The starting design is an 82-residue minibinder that sits against the protein-export chaperone SecB from Enterococcus, laying one of its strands along an edge strand of the target.

Target sequence: MDTAPIYFQGYKINSIKYETSDTDVELTEDYKPEIEFGIDEKFEKGTVKITSVMNTANRQITITVSGVFKINKNYTDDKKEILNFLGLNGSAILLPYVRAIVSMLTTLDSNQAIVLPTINVMDLLNQE

Starting design: EKEYTIDSVSFREDKDGNDVLRVRATDEDGNKKVEDVDLDDIDFDDDDDDWDEQYVPIESKNAKVIFYKSGKGAFGVKIIFN

This is the structural model for those sequences.
Amino acid sequence: MDTAPIYFQGYKINSIKYETSDTDVELTEDYKPEIEFGIDEKFEKGTVKITSVMNTANRQITITVSGVFKINKNYTDDKKEILNFLGLNGSAILLPYVRAIVSMLTTLDSNQAIVLPTINVMDLLNQE
Amino acid sequence: EKEYTIDSVSFREDKDGNDVLRVRATDEDGNKKVEDVDLDDIDFDDDDDDWDEQYVPIESKNAKVIFYKSGKGAFGVKIIFN
């Protein structure tokens, strides 16, 4: 019997932009993710979308991944709790997939994978 | 004009019982600020296909938080880290 507030239903890659250049691009000193989460009007389905932009050497990579989550209203039917779980737990579930995809992409044409740093986005969503 | 750093974003209940998006921030002097966005009082647009209103609870240097709501009552939050 499941006791989780949200159930991950899977993810999809919305877009990958992988461009190379004859000249070096400006390096990304910090990863600047965009995290978006939203929930339908019935509070039954949530979506988390992460966009990661990264520049390294002569490569520019933009990737957008979205995850779909089913809300467990038996766990809670409190609107604000559902939104907090979707933002916090949903992002925590989806981020490792984004990290893995970027790592795989960057090894396709180089001998060194780029692993996205751990981003303390969860600190913002955890605070009271 | 103060410059803020966002400390947290969460959905909470305020003292009057309203469901809010709560953004906590610290200004450059170390003073704390709380900005609440009432989830039920914002009337963005009754057009089902249009997300033409966005609300930014507080301007800050470390992140941009955008709250939006459709005319059907769907909610969204976008966080853009700087």

All structures here are computed, and each change in binding is a model's judgement of a predicted interface, with nothing measured.

Binder F75, V77, I79 and F81, on strand 6, form backbone hydrogen bonds with target I39, F37, I35 and P33, respectively. On strand 1, binder V9 bonds to the backbone of target L124, while binder F11 lies among target F37, K80, L83 and N84. Around the edges, binder R12 forms a salt bridge with target E128, binder E13 and D19 with target K80, and binder D40 with target K79. Substitutions always refer to the binder.

The first variant combines F11->M, R12->K and I79->V, and gives a large predicted loss. It cannot be placed reliably on the target, so only the old contacts offer clues. Methionine replaces the ring beside target F37 and L83, lysine replaces the arginine that reached target Q127 and E128, and valine shortens a side chain in the paired strand. Any of these could be responsible, and the starting design stays.

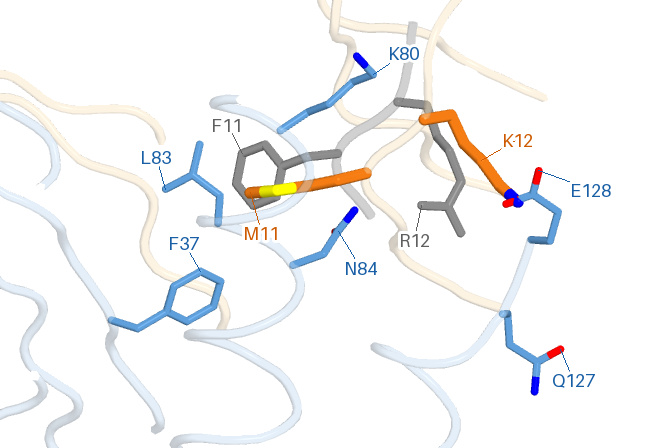
F11->M and R12->K laid onto the earlier design's pose near target F37, K80, L83, N84, Q127 and E128, with old side chains gray, new ones orange and target residues blue. Each close-up shows one of several predicted models, with close polar atoms joined by dashes; some don't hold up in repeat predictions, and the text doesn't count them.

Y68->L with F75->L brings a predicted gain. On strand 5, binder L68 still rests against target E36 but cannot make the tyrosine's hydrogen bond, and binder W51 now bonds to that glutamate. Binder L75 keeps the backbone bond to target I39, trading the ring's contacts with target I39, F43 and K79 for one with L83. Leucine may fit these sites more easily than an aromatic ring, though the two effects cannot be separated. Both substitutions are carried forward in the best design so far.

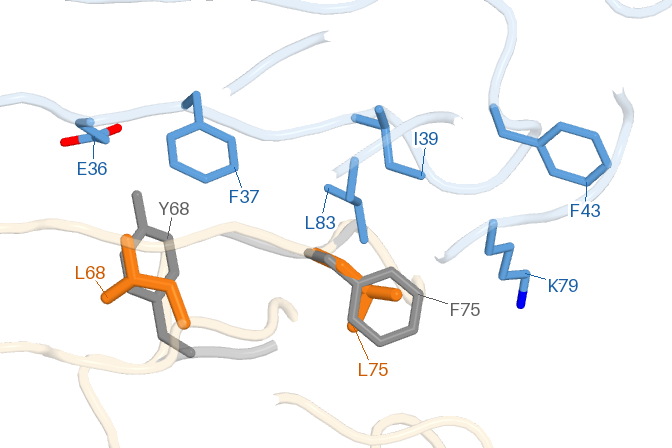
F75->L and Y68->L beside target E36, F37, I39, F43, K79 and L83.

Making I6->E, F11->M and F81->W together leads to a large predicted loss, with no trustworthy placement on the target. Glutamate puts a charge where binder I6 grazed the hydrophobic target L124. Tryptophan adds bulk where binder F81 already met target P33, I35, V121 and L124. The ring at binder position 11 is also missing, as in the earlier heavy loss, which makes it a suspect without settling the matter.

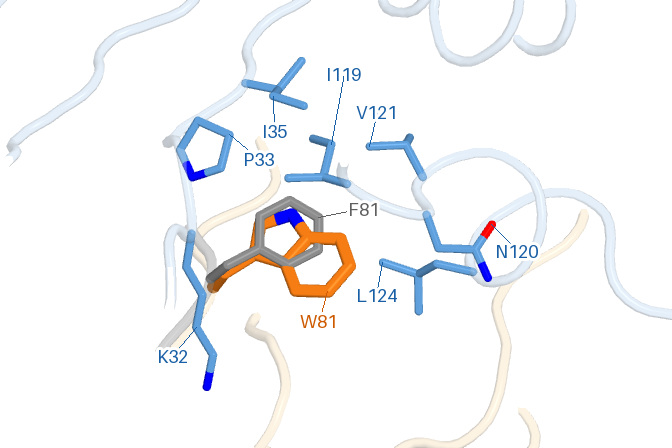
F81->W among target K32, P33, I35, I119, N120, V121 and L124.

F81->A alone yields a predicted gain. Alanine keeps the backbone bond and the packing with target P33, but gives up target I35, V121 and L124. Binder I79 now packs against target I35 and V121, and binder I80 reaches target K32. Removing the ring seems to let the neighbouring isoleucines settle onto the target, so a side chain with many contacts is not necessarily helping. The best design so far now includes A81.

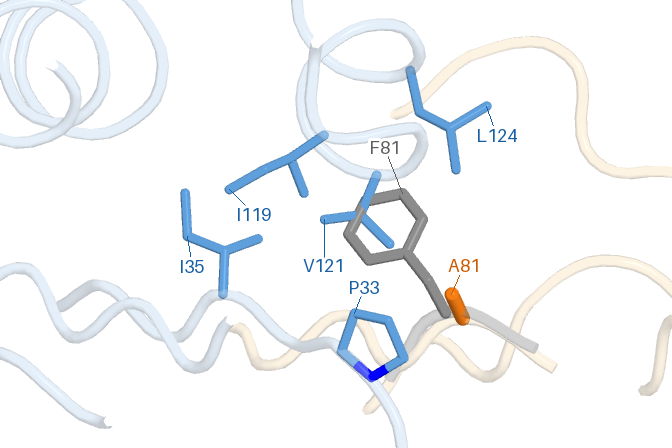
F81->A beside target P33, I35, I119, V121 and L124.

With L39->F and V77->L, predicted binding is essentially unchanged. In a binder loop, F39 touches target L83 where the leucine touched target K79. Binder L77 keeps valine's backbone bond and packing with target F37. Binder L75 picks up contact with target L83, while binder D40 loses its salt bridge to target K79. The extra hydrophobic bulk appears tolerated but brings no net benefit, and neither substitution is kept.

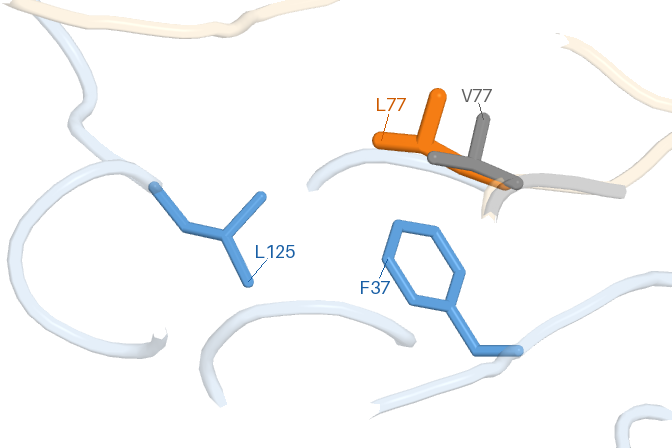
V77->L next to target F37 and L125.

S10->N produces a predicted loss. The strand 1 serine only brushed target N84, whereas the longer asparagine hydrogen bonds to the backbone of target L125 and N126. Meanwhile, binder E13 loses its salt bridge to target K80 and binder I79 loses contact with target I35. The new bonds may come at the price of a shifted fit elsewhere in this design, and the serine stays.

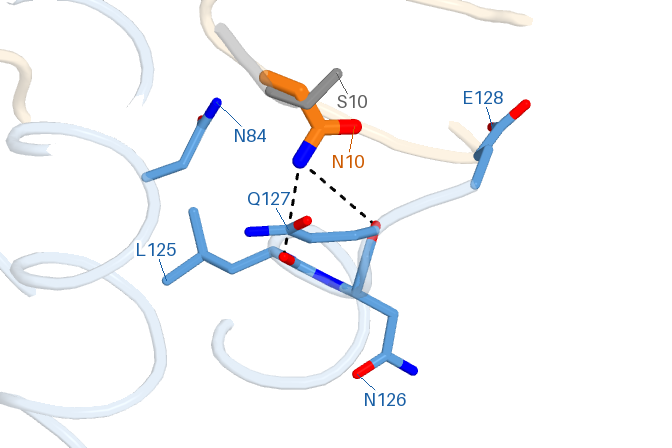
S10->N near target N84, L125, N126, Q127 and E128.

A large predicted loss follows from I79->V alone. The backbone bond to target I35 survives, but where isoleucine packed against target I35, V121 and L125, valine reaches only V121. The edges rearrange too: binder D19 and K78 gain salt bridges to target K79 and E34, while binder E13 loses its bridge and binder I80 leaves target K32. Valine is just one carbon smaller, which suggests that this hydrophobic patch needs the full reach of isoleucine and that new charge pairs cannot make up for it.

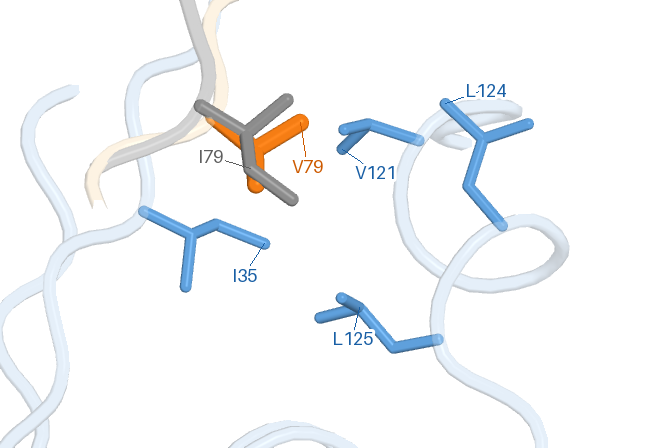
I79->V facing target I35, V121, L124 and L125.

D19->E paired with K78->R leaves the prediction about level. On strand 2, binder E19 moves its salt bridge from target K80 to K79 and remains close to the like charge of target D78. Binder R78 bridges both target E34 and E36, where lysine bridged only E36, but binder E13 loses its bridge to target K80. These exchanges among flexible side chains may simply cancel, and the pair is not adopted.

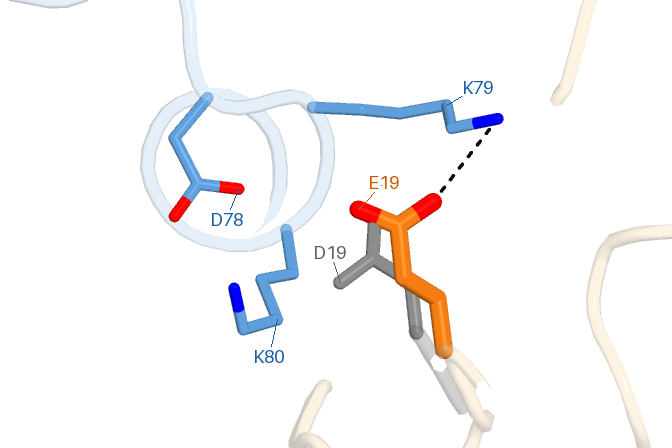
D19->E near target D78, K79 and K80.

For R24->L with I80->F, the result is a large predicted loss. No dependable complex emerges to explain it. Binder R24, on strand 2, had only skimmed target E128, while binder I80 lay against target K32 and E34. A rigid ring might crowd the strand pairing, or losing the arginine's charge might matter, but this variant cannot tell the two apart.

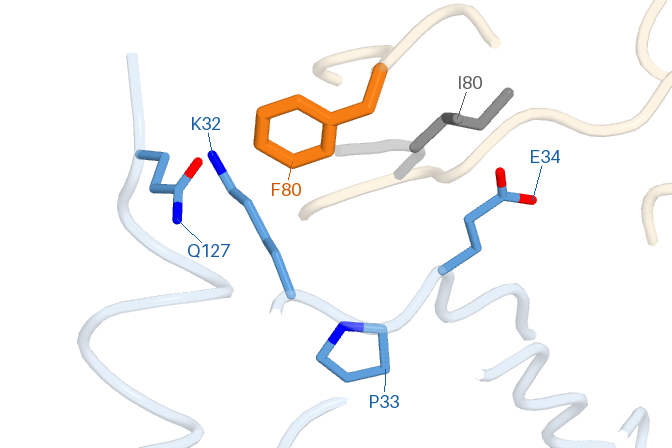
I80->F beside target K32, P33, E34 and Q127.

G76->N causes a large predicted loss. The glycine sits within the paired strand, lightly touching target F37 and G38. Asparagine extends that faint contact to target E36 and I39 without adding a hydrogen bond. Binder K78 gains a salt bridge to target E34, but binder I79 comes away from target I35. A plausible reading is that the strands fit best with no side chain here, although the contact changes are modest for so large a loss.

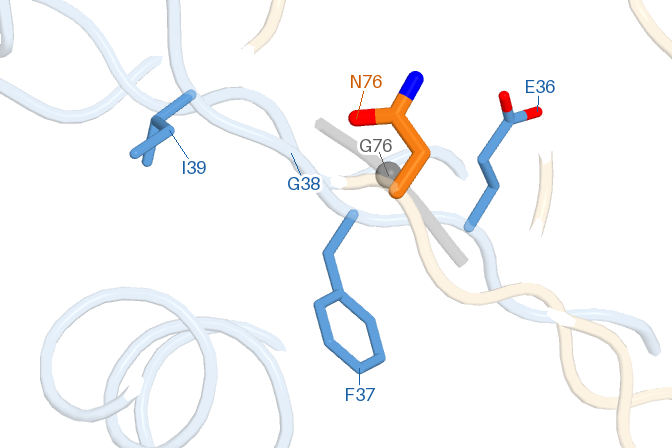
G76->N opposite target E36, F37, G38 and I39.

Together, S10->N, V77->A and K78->R deliver a predicted gain. Binder N10 bonds to the backbone of target L125, binder A77 retains both the backbone bond and the packing with target F37, and binder R78 spans target E34 and E36. Binder E13 and D40 lose their salt bridges, but binder D19 is no longer close to the like-charged target D78.

Asparagine was unfavorable alone, and arginine made no net difference alongside E19. The smaller residue at position 77 may give them room to work, but it is not tested alone, so the credit belongs to the combination. All three enter the best design so far.

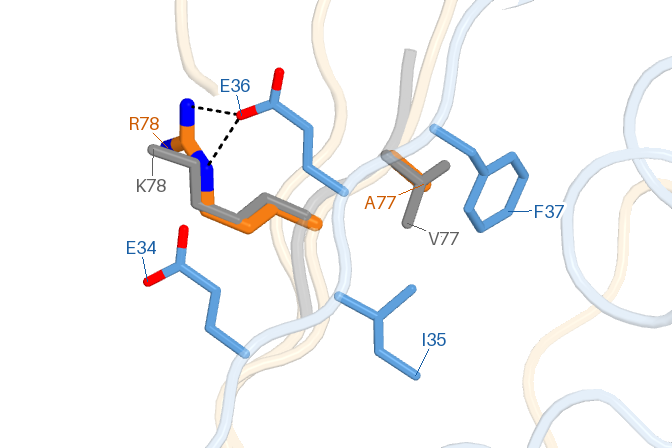
K78->R and V77->A along target E34, I35, E36 and F37.

The set I6->T, A63->S and K72->R registers a large predicted loss. Binder T6 packs more closely on target L124 than isoleucine did. Binder S63 still only grazes that leucine, and the loop residue R72 stays at the fringe of target E41. The hydrogen bond from binder W51 to target E36 disappears. Hydroxyl groups beside a leucine may be a poor match, but the contacts do not really account for the size of the drop.

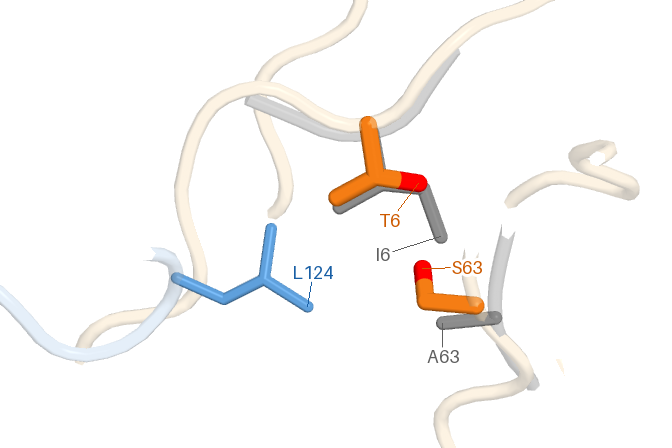
A63->S and I6->T near target L124.

E13->M, L75->P and A77->V amount to a large predicted loss, and the binder has no reliable position on the target. Proline is the likeliest cause, since it lacks a backbone NH and tends to distort strands, and binder L75 was bonded to the backbone of target I39. Methionine also removes a negative charge beside target K80. Valine restores a residue that earlier designs accommodated against target F37.

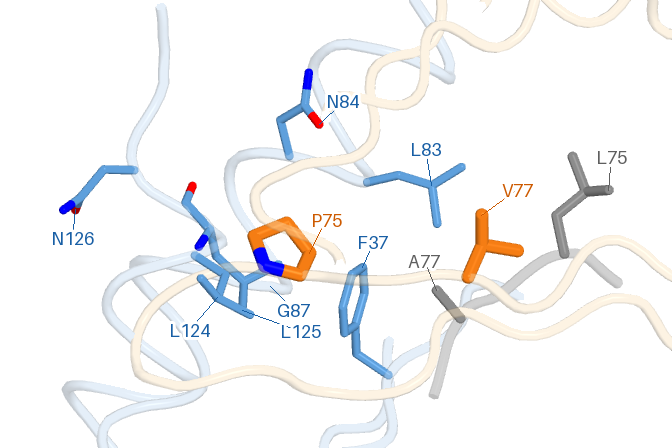
L75->P and A77->V laid onto the earlier design's pose, with target F37, L83, N84, G87, L124, L125 and N126.

F11->Y by itself incurs a large predicted loss. Phenylalanine nestled among target F37, K80, L83 and N84, with a backbone hydrogen bond to N84, and one added hydroxyl is enough to leave the binding arrangement uncertain. The site probably has neither room nor a partner for that polar group. Together with the methionine variants, this suggests a close match to the plain aromatic ring.

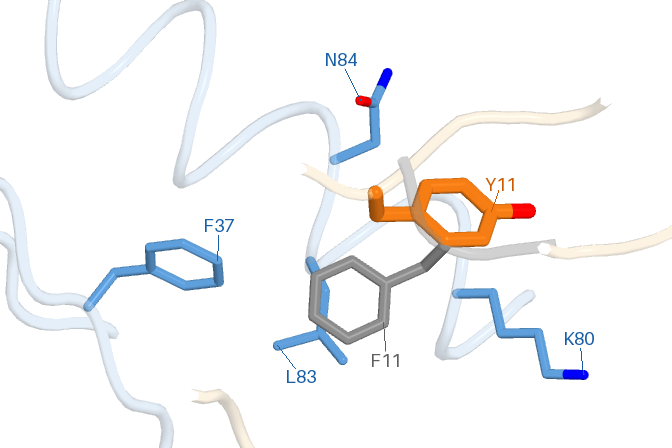
F11->Y among target F37, K80, L83 and N84.

Combining A74->E, A77->V and I79->A ends in a large predicted loss, again without a credible complex. Binder A74 lay against target D40, so glutamate would bring like charges together. Alanine at position 79 removes most of the side chain that covered target V121 and L125, where even valine was costly. Either could plausibly explain the result, and the effect of restoring V77 cannot be separated from them.

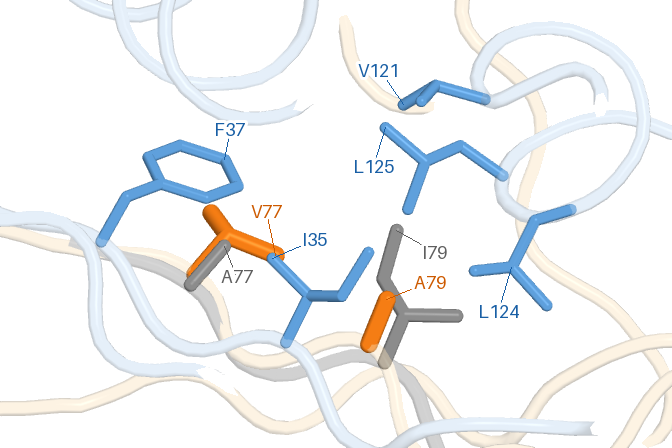
I79->A and A77->V facing target I35, F37, V121, L124 and L125.

R24->P makes no appreciable difference to predicted binding, and is not kept. The arginine's glancing contact with target E128 goes, and proline makes no consistent contact in its place. This position seems to contribute little, which points toward I80->F as the more likely problem in the earlier pair.

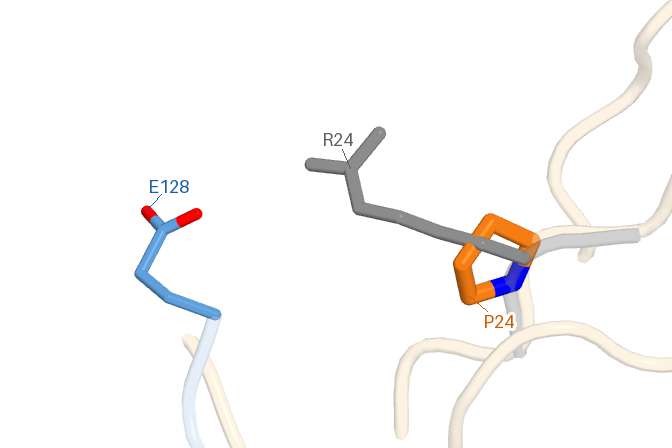
R24->P near target E128.

The best design overall carries S10->N, Y68->L, F75->L, V77->A, K78->R and F81->A. It shows a large predicted gain over the start, and its interface is modelled with confidence.

Final design: EKEYTIDSVNFREDKDGNDVLRVRATDEDGNKKVEDVDLDDIDFDDDDDDWDEQYVPIESKNAKVIFLKSGKGALGARIIAN

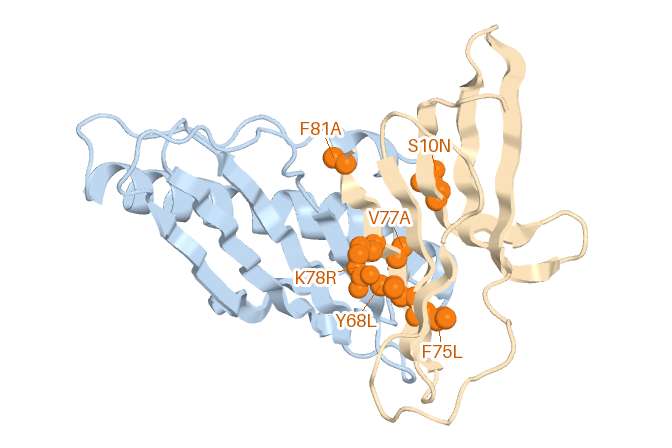
The whole final complex, with the target pale blue, the binder pale orange and the side chains that differ from the start as orange spheres.

The predictions favor a binder that pairs an unbroken strand with target P33 to I39, through backbone bonds from binder positions 75, 77, 79 and 81, while binder V9 holds the backbone of target L124. Two hydrophobic side chains appear to carry the interface: phenylalanine at binder position 11, against target F37 and L83, and isoleucine at 79, against target V121 and L125. Around them, small binder residues are preferred, with glycine at 76 and alanine at 81. Leucines at 68 and 75 are favored as a pair. Alanine at 77, asparagine at 10 and arginine at 78 are favored as a set, with the arginine facing target E34 and E36.

The predictions argue against altering the binder's ring at 11, shortening the side chain at 79 or putting asparagine at 76. Less certainly, since these come only in combinations, they disfavor proline in the paired strand, large rings at binder positions 80 and 81, and a negative charge beside target D40. Extra salt bridges and hydrogen bonds at the edges are not expected to compensate for a poorer fit at the hydrophobic anchors.